# Minibinder mutations against a DUF3828 domain-containing protein from Microseira wollei

Target sequence: MSAWFTAQFSQFTNNSTTQKNQQPPLTPKQVITGYYQSATSNPEADLSFRSDAFKNYWKQKEQGNNKEEFFKNFQKVDVYSFQTLKESSTKAKLKVWLRYLTKKNKTTCESQIMELSFDQSQGQWLIDKVSDVKYNLDCRK

Starting binder sequence: MKTKEELIKEIKEAIEARDAERAGELVKELLELKGYITEYVEAKVGFYSNPEEVLSVYYNVLKALKKS

This is the structural model for those sequences.
Amino acid sequence: MSAWFTAQFSQFTNNSTTQKNQQPPLTPKQVITGYYQSATSNPEADLSFRSDAFKNYWKQKEQGNNKEEFFKNFQKVDVYSFQTLKESSTKAKLKVWLRYLTKKNKTTCESQIMELSFDQSQGQWLIDKVSDVKYNLDCRK
Amino acid sequence: MKTKEELIKEIKEAIEARDAERAGELVKELLELKGYITEYVEAKVGFYSNPEEVLSVYYNVLKALKKS
């Protein structure tokens, strides 16, 4: 009984040591890039990039529409530039430039402010807020 | 056929009147007049169902069109 229990505990402890071999958390820029790369291909995956605050905010704003319906009009959304406005160990604020490619092979761009916070319980940067959306019709930075 | 200046005026008037349908038709016309695509704005508007947010989209597109 105790030897079996000790072996199970050691195996559980070995799972703890995988934290030493765990890849570092994605940076704010990598999170934003992954969020938009998943936008047209895997809408479920982008939920893992969003904080609960961000999910709740957009749930109220998306009455009758969801992210899948919005992005079905596009082949691709790319982040083509970043500007870090503010960053600490727990908070990040970036200006982000996006390029949308329509299914008819036409492009348009926008910029936006993205705010992220580091979630201690998940060990990840999560997107909290998008604001200050500005249309950049000519795709100039 | 309306001019850029006439469309800008009418878009402002439609937004002030909270006439989202008319504002959207006029914004689309101005985008086409200037050679821009409409699909992005149509997708943004379809994303929101609240008229206040739809009007905000059109206002922000108008701001971008005035700069271009």

No binder described here was made or assayed; all structures and binding effects are predictions.

## The binder loop and flanking helices

When Tyr36Ser, Lys44Arg and Ser68Arg were introduced into the starting binder, predicted binding stayed about the same. Ser36 kept the hydrogen bond to target Asp138 but lost tyrosine's packing there and on Leu137. Arg44 retained the salt bridge to target Glu110 and reached Tyr135. Arg68 paired with target Asp138 but approached the like-charged Arg140. Gains and losses may have cancelled, and the starting design remained the reference, the best design so far.

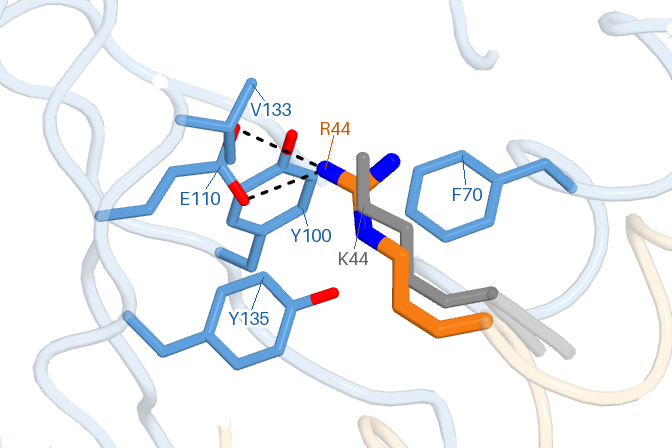
Lys44Arg near target Phe70, Glu110 and Tyr135, with the old side chain gray, the new one orange and target residues blue. The close-ups each come from a single predicted structure, whose polar contacts are dashed; the text goes by what most predictions agree on, which may be fewer bonds.

Ile37Val improved predicted binding and became the reference. The smaller loop residue still packed on target Lys106 and Thr108. Elsewhere, binder Tyr40 gained contact with target Leu137 and binder Lys44 with Tyr135, while binder Tyr36 lost its hydrogen bond to Asp138. Removing a methyl group may have let neighboring side chains settle closer.

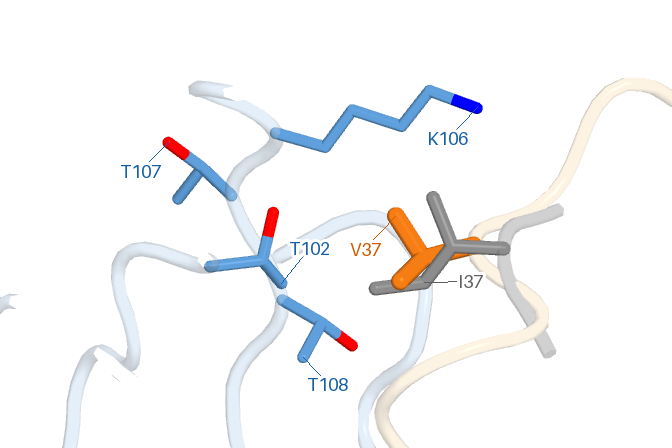
Ile37Val beside target Lys106 and Thr108.

The Leu31Tyr, Glu39Arg and Gly46Gln mutant was predicted to bind far worse than the reference and could not be placed reliably on the target. Binder Leu31 and Gly46 had only grazed target Leu137 and Asn65, respectively, whereas Glu39 had formed a salt bridge with target Lys104. Charge repulsion from Arg39 was plausible, but no mutation was isolated.

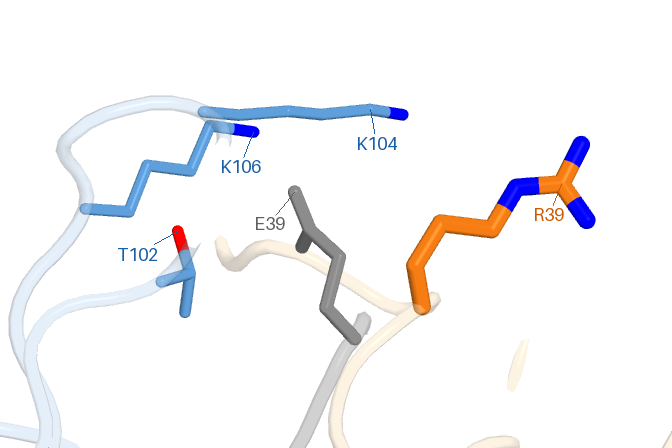
Glu39Arg near target Thr102, Lys104 and Lys106, with the mutant laid onto the earlier design's pose.

## The aromatic face of the target

Swapped into the reference, Phe47Met strengthened predicted binding and was carried forward. At this helix 3 position, methionine kept the packing on target Phe70 and the backbone hydrogen bond to Asn65, but lacked phenylalanine's contacts with target Trp58 and Lys67. The contacts did not explain the gain; a flexible side chain may simply have fitted more easily.

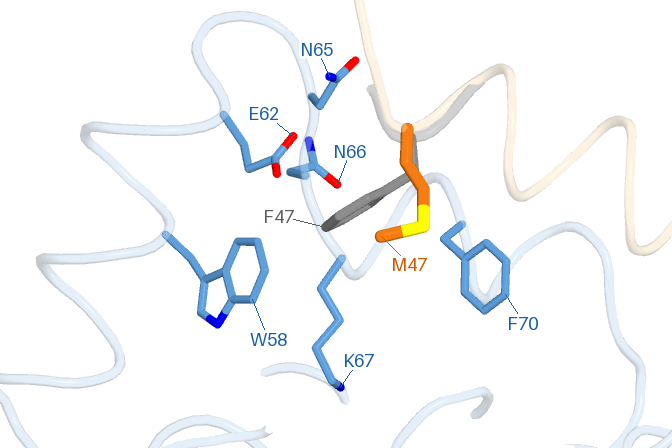
Phe47Met among target Trp58, Asn65, Lys67 and Phe70.

For the mutant combining Glu39Phe, Tyr40Phe and Tyr48Leu, predicted binding deteriorated sharply, and no reliable complex emerged. The mutations removed the carboxylate that paired with target Lys104, the hydroxyl that bonded to target Glu110, and a loop tyrosine that only brushed target Asn65. Their individual effects could not be separated.

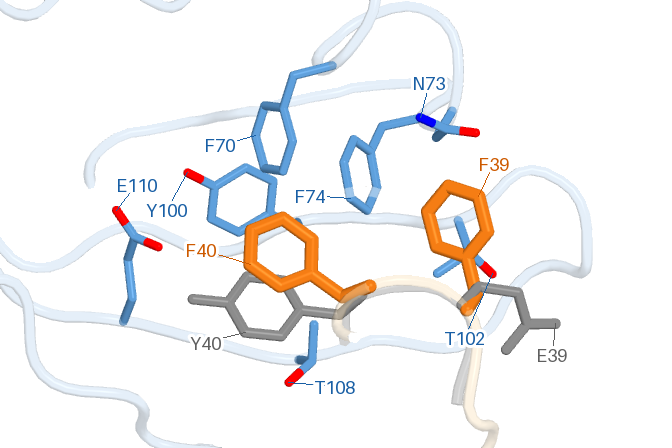
Tyr40Phe and Glu39Phe near target Phe74, Tyr100, Thr102 and Glu110, with the mutant laid onto the earlier design's pose.

What Ala43Glu, Met47Phe and Lys67Ile produced together was much weaker predicted binding, again with an uncertain placement. Binder Ala43 had rested against target Phe70, Asn73 and Phe74, a largely aromatic surface probably ill-suited to a longer, charged side chain. However, Met47Phe also undid an earlier gain, so the cause remained unresolved. Binder Lys67 had made no lasting target contact.

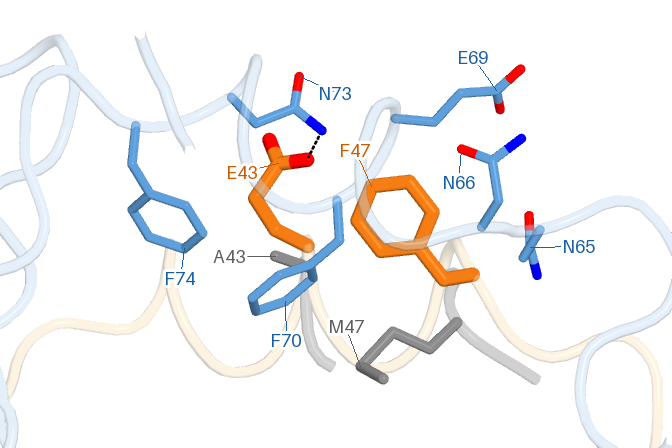
Met47Phe and Ala43Glu near target Asn65, Phe70, Asn73 and Phe74.

When Leu31Phe, Tyr36Leu and Tyr40Phe were introduced together, predicted binding improved, and this mutant became the reference. Phe31 in helix 2 packed on target Leu137, which leucine had only grazed. Leu36 kept contact with Leu137 but left Asp138. Phe40 lost the hydrogen bond to target Glu110 while still packing on Phe74, Tyr100, Thr108, Tyr135 and Leu137. Binder Glu39 also exchanged its salt bridge with target Lys104 for a hydrogen bond to Thr102. A more complete nonpolar cover around Leu137 may have helped, although no single mutation could be credited.

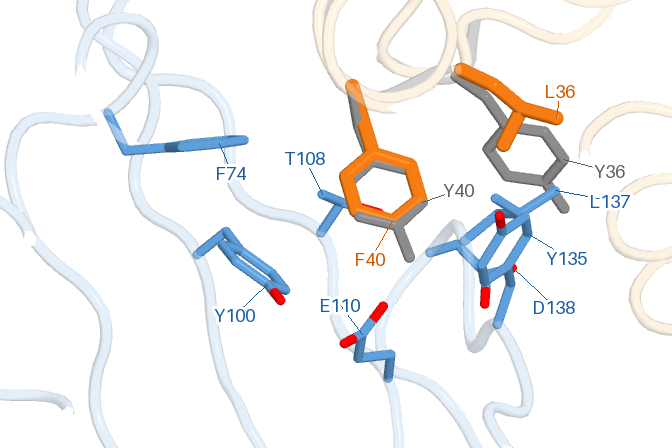
Tyr40Phe and Tyr36Leu near target Tyr100, Glu110, Tyr135, Leu137 and Asp138.

## Binder positions around and beyond the rim

With Tyr48Phe, predicted binding held steady, and the reference was retained. The loop tyrosine had no persistent partner in the reference, whereas phenylalanine packed on target Trp58. This extra aromatic contact apparently contributed little.

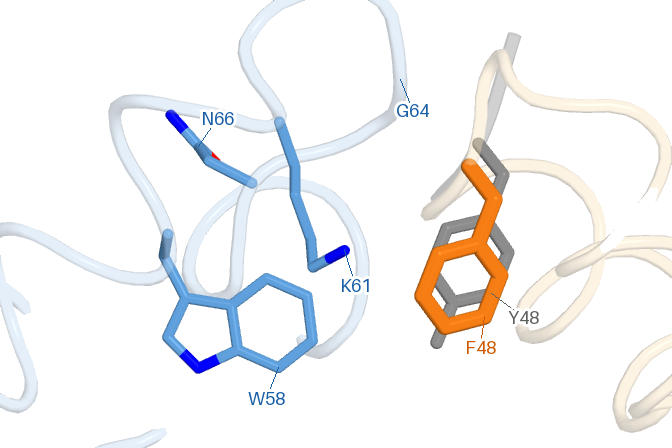
Tyr48Phe beside target Trp58 and Lys61.

The Pro51Lys mutant was predicted to be roughly equivalent to the reference and was not kept. Neither residue at this helix 4 position made sustained contact with the target, so the added charge presumably had no partner there.

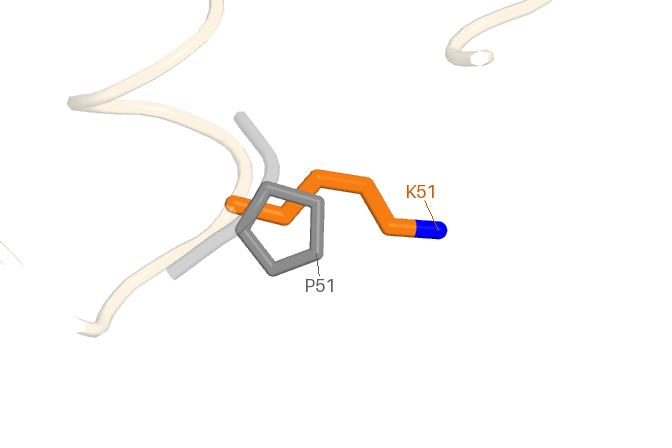
Pro51Lys, with no target residue close enough to be drawn.

Placed in the reference, Arg18Lys left predicted binding essentially unaltered and was likewise set aside. The mutation preserved a positive charge in a binder loop that lay away from the target.

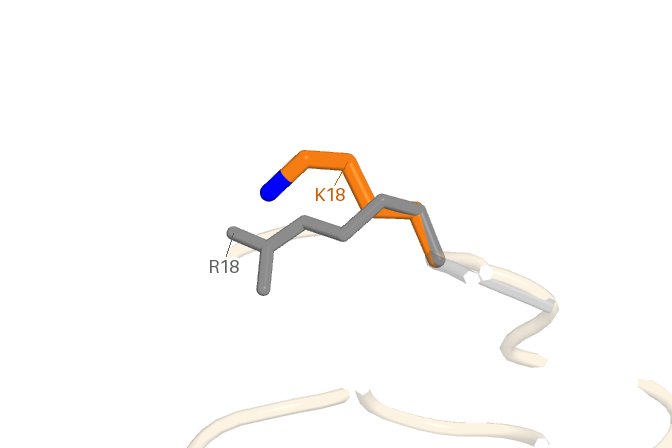
Arg18Lys, with no target residue near enough to appear.

For the Phe31Met, Tyr48Phe and Lys63Asn mutant, predicted binding fell substantially. Met31 made only marginal contact with target Leu137, and binder Val37 lost its packing on target Thr108. Phe48 again met target Trp58, while binder position 63 engaged the target neither before nor after. Because Tyr48Phe alone had been neutral, losing the Phe31 ring was the likeliest cause, although Lys63Asn could not be excluded.

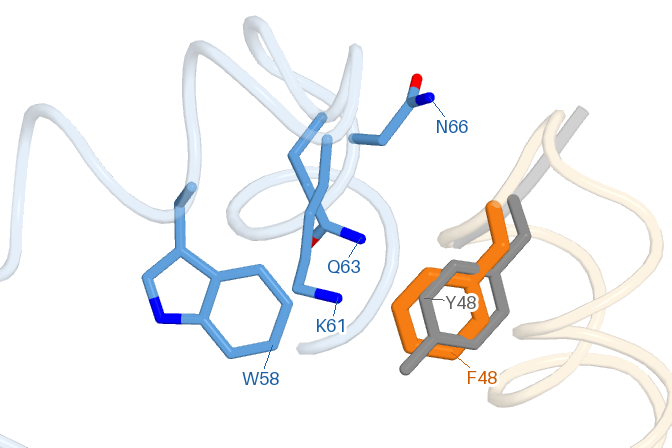
Tyr48Phe near target Trp58, Lys61 and Asn66.

## The binder helices and their target partners

Ala43Ile produced far weaker predicted binding. Isoleucine touched the same target residues as alanine, Phe70, Asn73 and Phe74, so the contacts alone did not account for the loss. Its branched bulk probably crowded a spot where helix 3 lay close to the target, suggesting that size mattered as well as polarity.

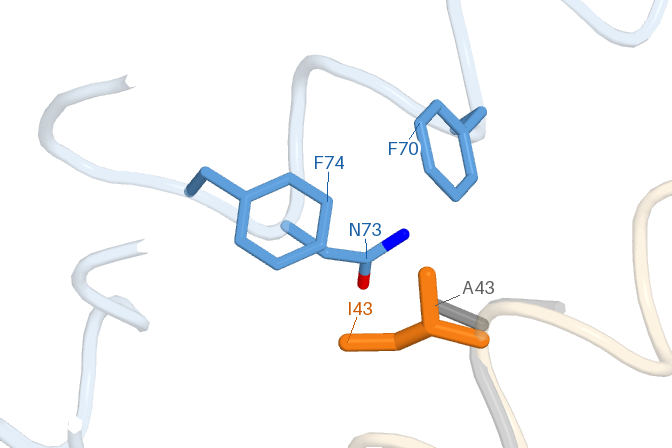
Ala43Ile against target Phe70, Asn73 and Phe74.

When Glu53Trp was introduced, predicted binding remained about the same, and the reference stood. Glutamate in helix 4 had formed a salt bridge with target Lys61, whereas tryptophan packed against that lysine. One interaction appeared to compensate for the other.

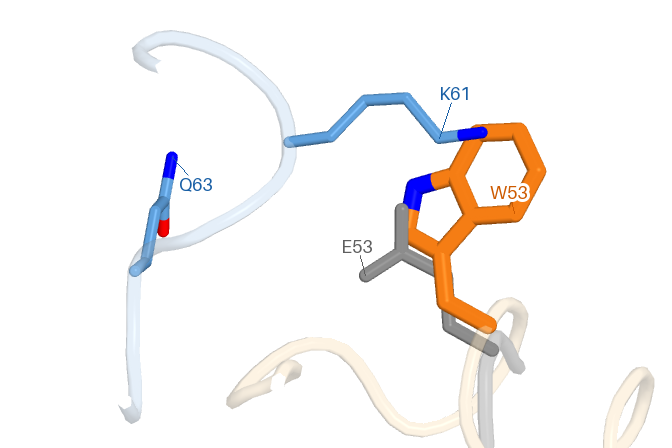
Glu53Trp beside target Lys61 and Gln63.

With Glu39Asp, predicted binding deteriorated greatly. The shorter acid formed a salt bridge with target Lys104 and still packed on Thr102, but lost the hydrogen bond to that threonine. Binder Leu36 and Val37 also lost their packing on target Leu137 and Thr108, respectively. Negative charge alone was apparently insufficient; glutamate's reach may have allowed polar contact without displacing the adjacent loop.

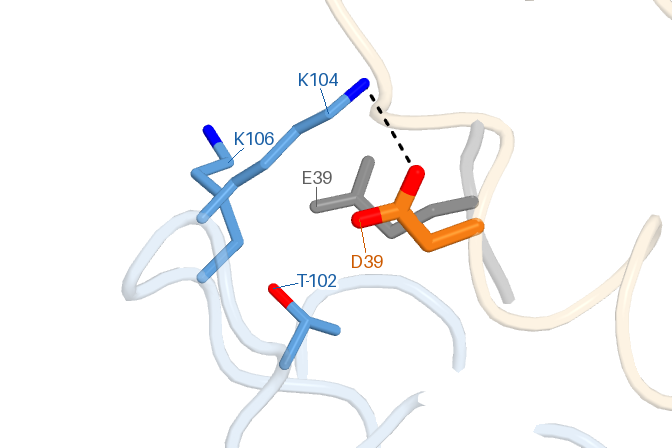
Glu39Asp near target Thr102, Lys104 and Lys106.

Relative to the reference, Phe40Gln was predicted to be far worse. Glutamine formed hydrogen bonds to target Thr108, Glu110 and the Cys109 backbone, but gave up packing on Phe74 and Leu137. Binder Glu39 lost its hydrogen bond to target Thr102, and binder Ala64 its contact with Leu137. The new polar bonds probably could not repay the cost of stripping water from an amide and removing a ring from this largely hydrophobic site.

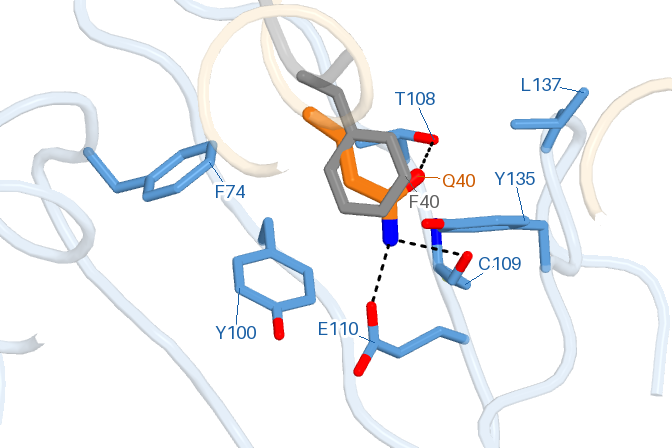
Phe40Gln among target Phe74, Tyr100, Thr108, Cys109, Glu110 and Leu137.

Swapped in together, Arg18Lys, Phe31Met and Pro51Lys severely impaired predicted binding. Binder Lys18 and Lys51 stayed clear of the target, and each had been neutral alone, which pointed to Phe31Met. Methionine again only skimmed target Leu137, while binder Val37 and Val57 lost their packing on target Thr108 and Tyr135, respectively. The rigid ring may have both covered Leu137 and supported the surrounding interface.

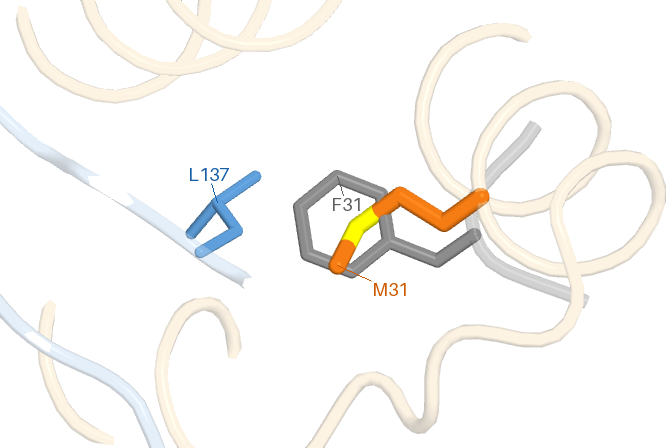
Phe31Met beside target Leu137.

## The complete interface

The best design carried Leu31Phe, Tyr36Leu, Ile37Val, Tyr40Phe and Phe47Met. It was predicted to bind far better than the starting design, with a confidently modelled interface.

Final binder sequence: MKTKEELIKEIKEAIEARDAERAGELVKELFELKGLVTEFVEAKVGMYSNPEEVLSVYYNVLKALKKS

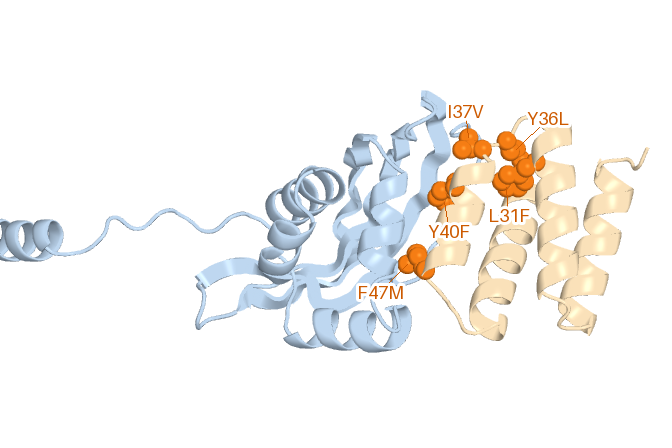
The final complex, with the target pale blue, the binder pale orange and side chains that differ from the start shown as orange spheres.

The predictions favored nonpolar packing around target Tyr135 and Leu137. An aromatic ring at binder position 40 spanned these residues and Phe74, Tyr100 and Thr108, without needing a hydroxyl. Binder Phe31 and Leu36 covered Leu137, while Val57, Asn60, Val61, Ala64 and Leu65, none of which was varied, lined the patch from helix 4.

Elsewhere on the binder, the predictions favored a small alanine at 43 and a flexible methionine at 47, both against target Phe70, and a compact valine at 37 against target Lys106 and Thr108. Position 39 was best served by glutamate, long enough to hydrogen-bond to target Thr102. Lysine at 44 supplied a positive partner for target Glu110. Binder positions 18, 48, 51 and 53 tolerated the substitutions tried.

The models argued against bulk at 43, a shorter acid at 39, a polar amide at 40 and, less directly, methionine at 31. Added hydrogen bonds or salt bridges did not improve predicted binding when they came at the expense of hydrophobic packing.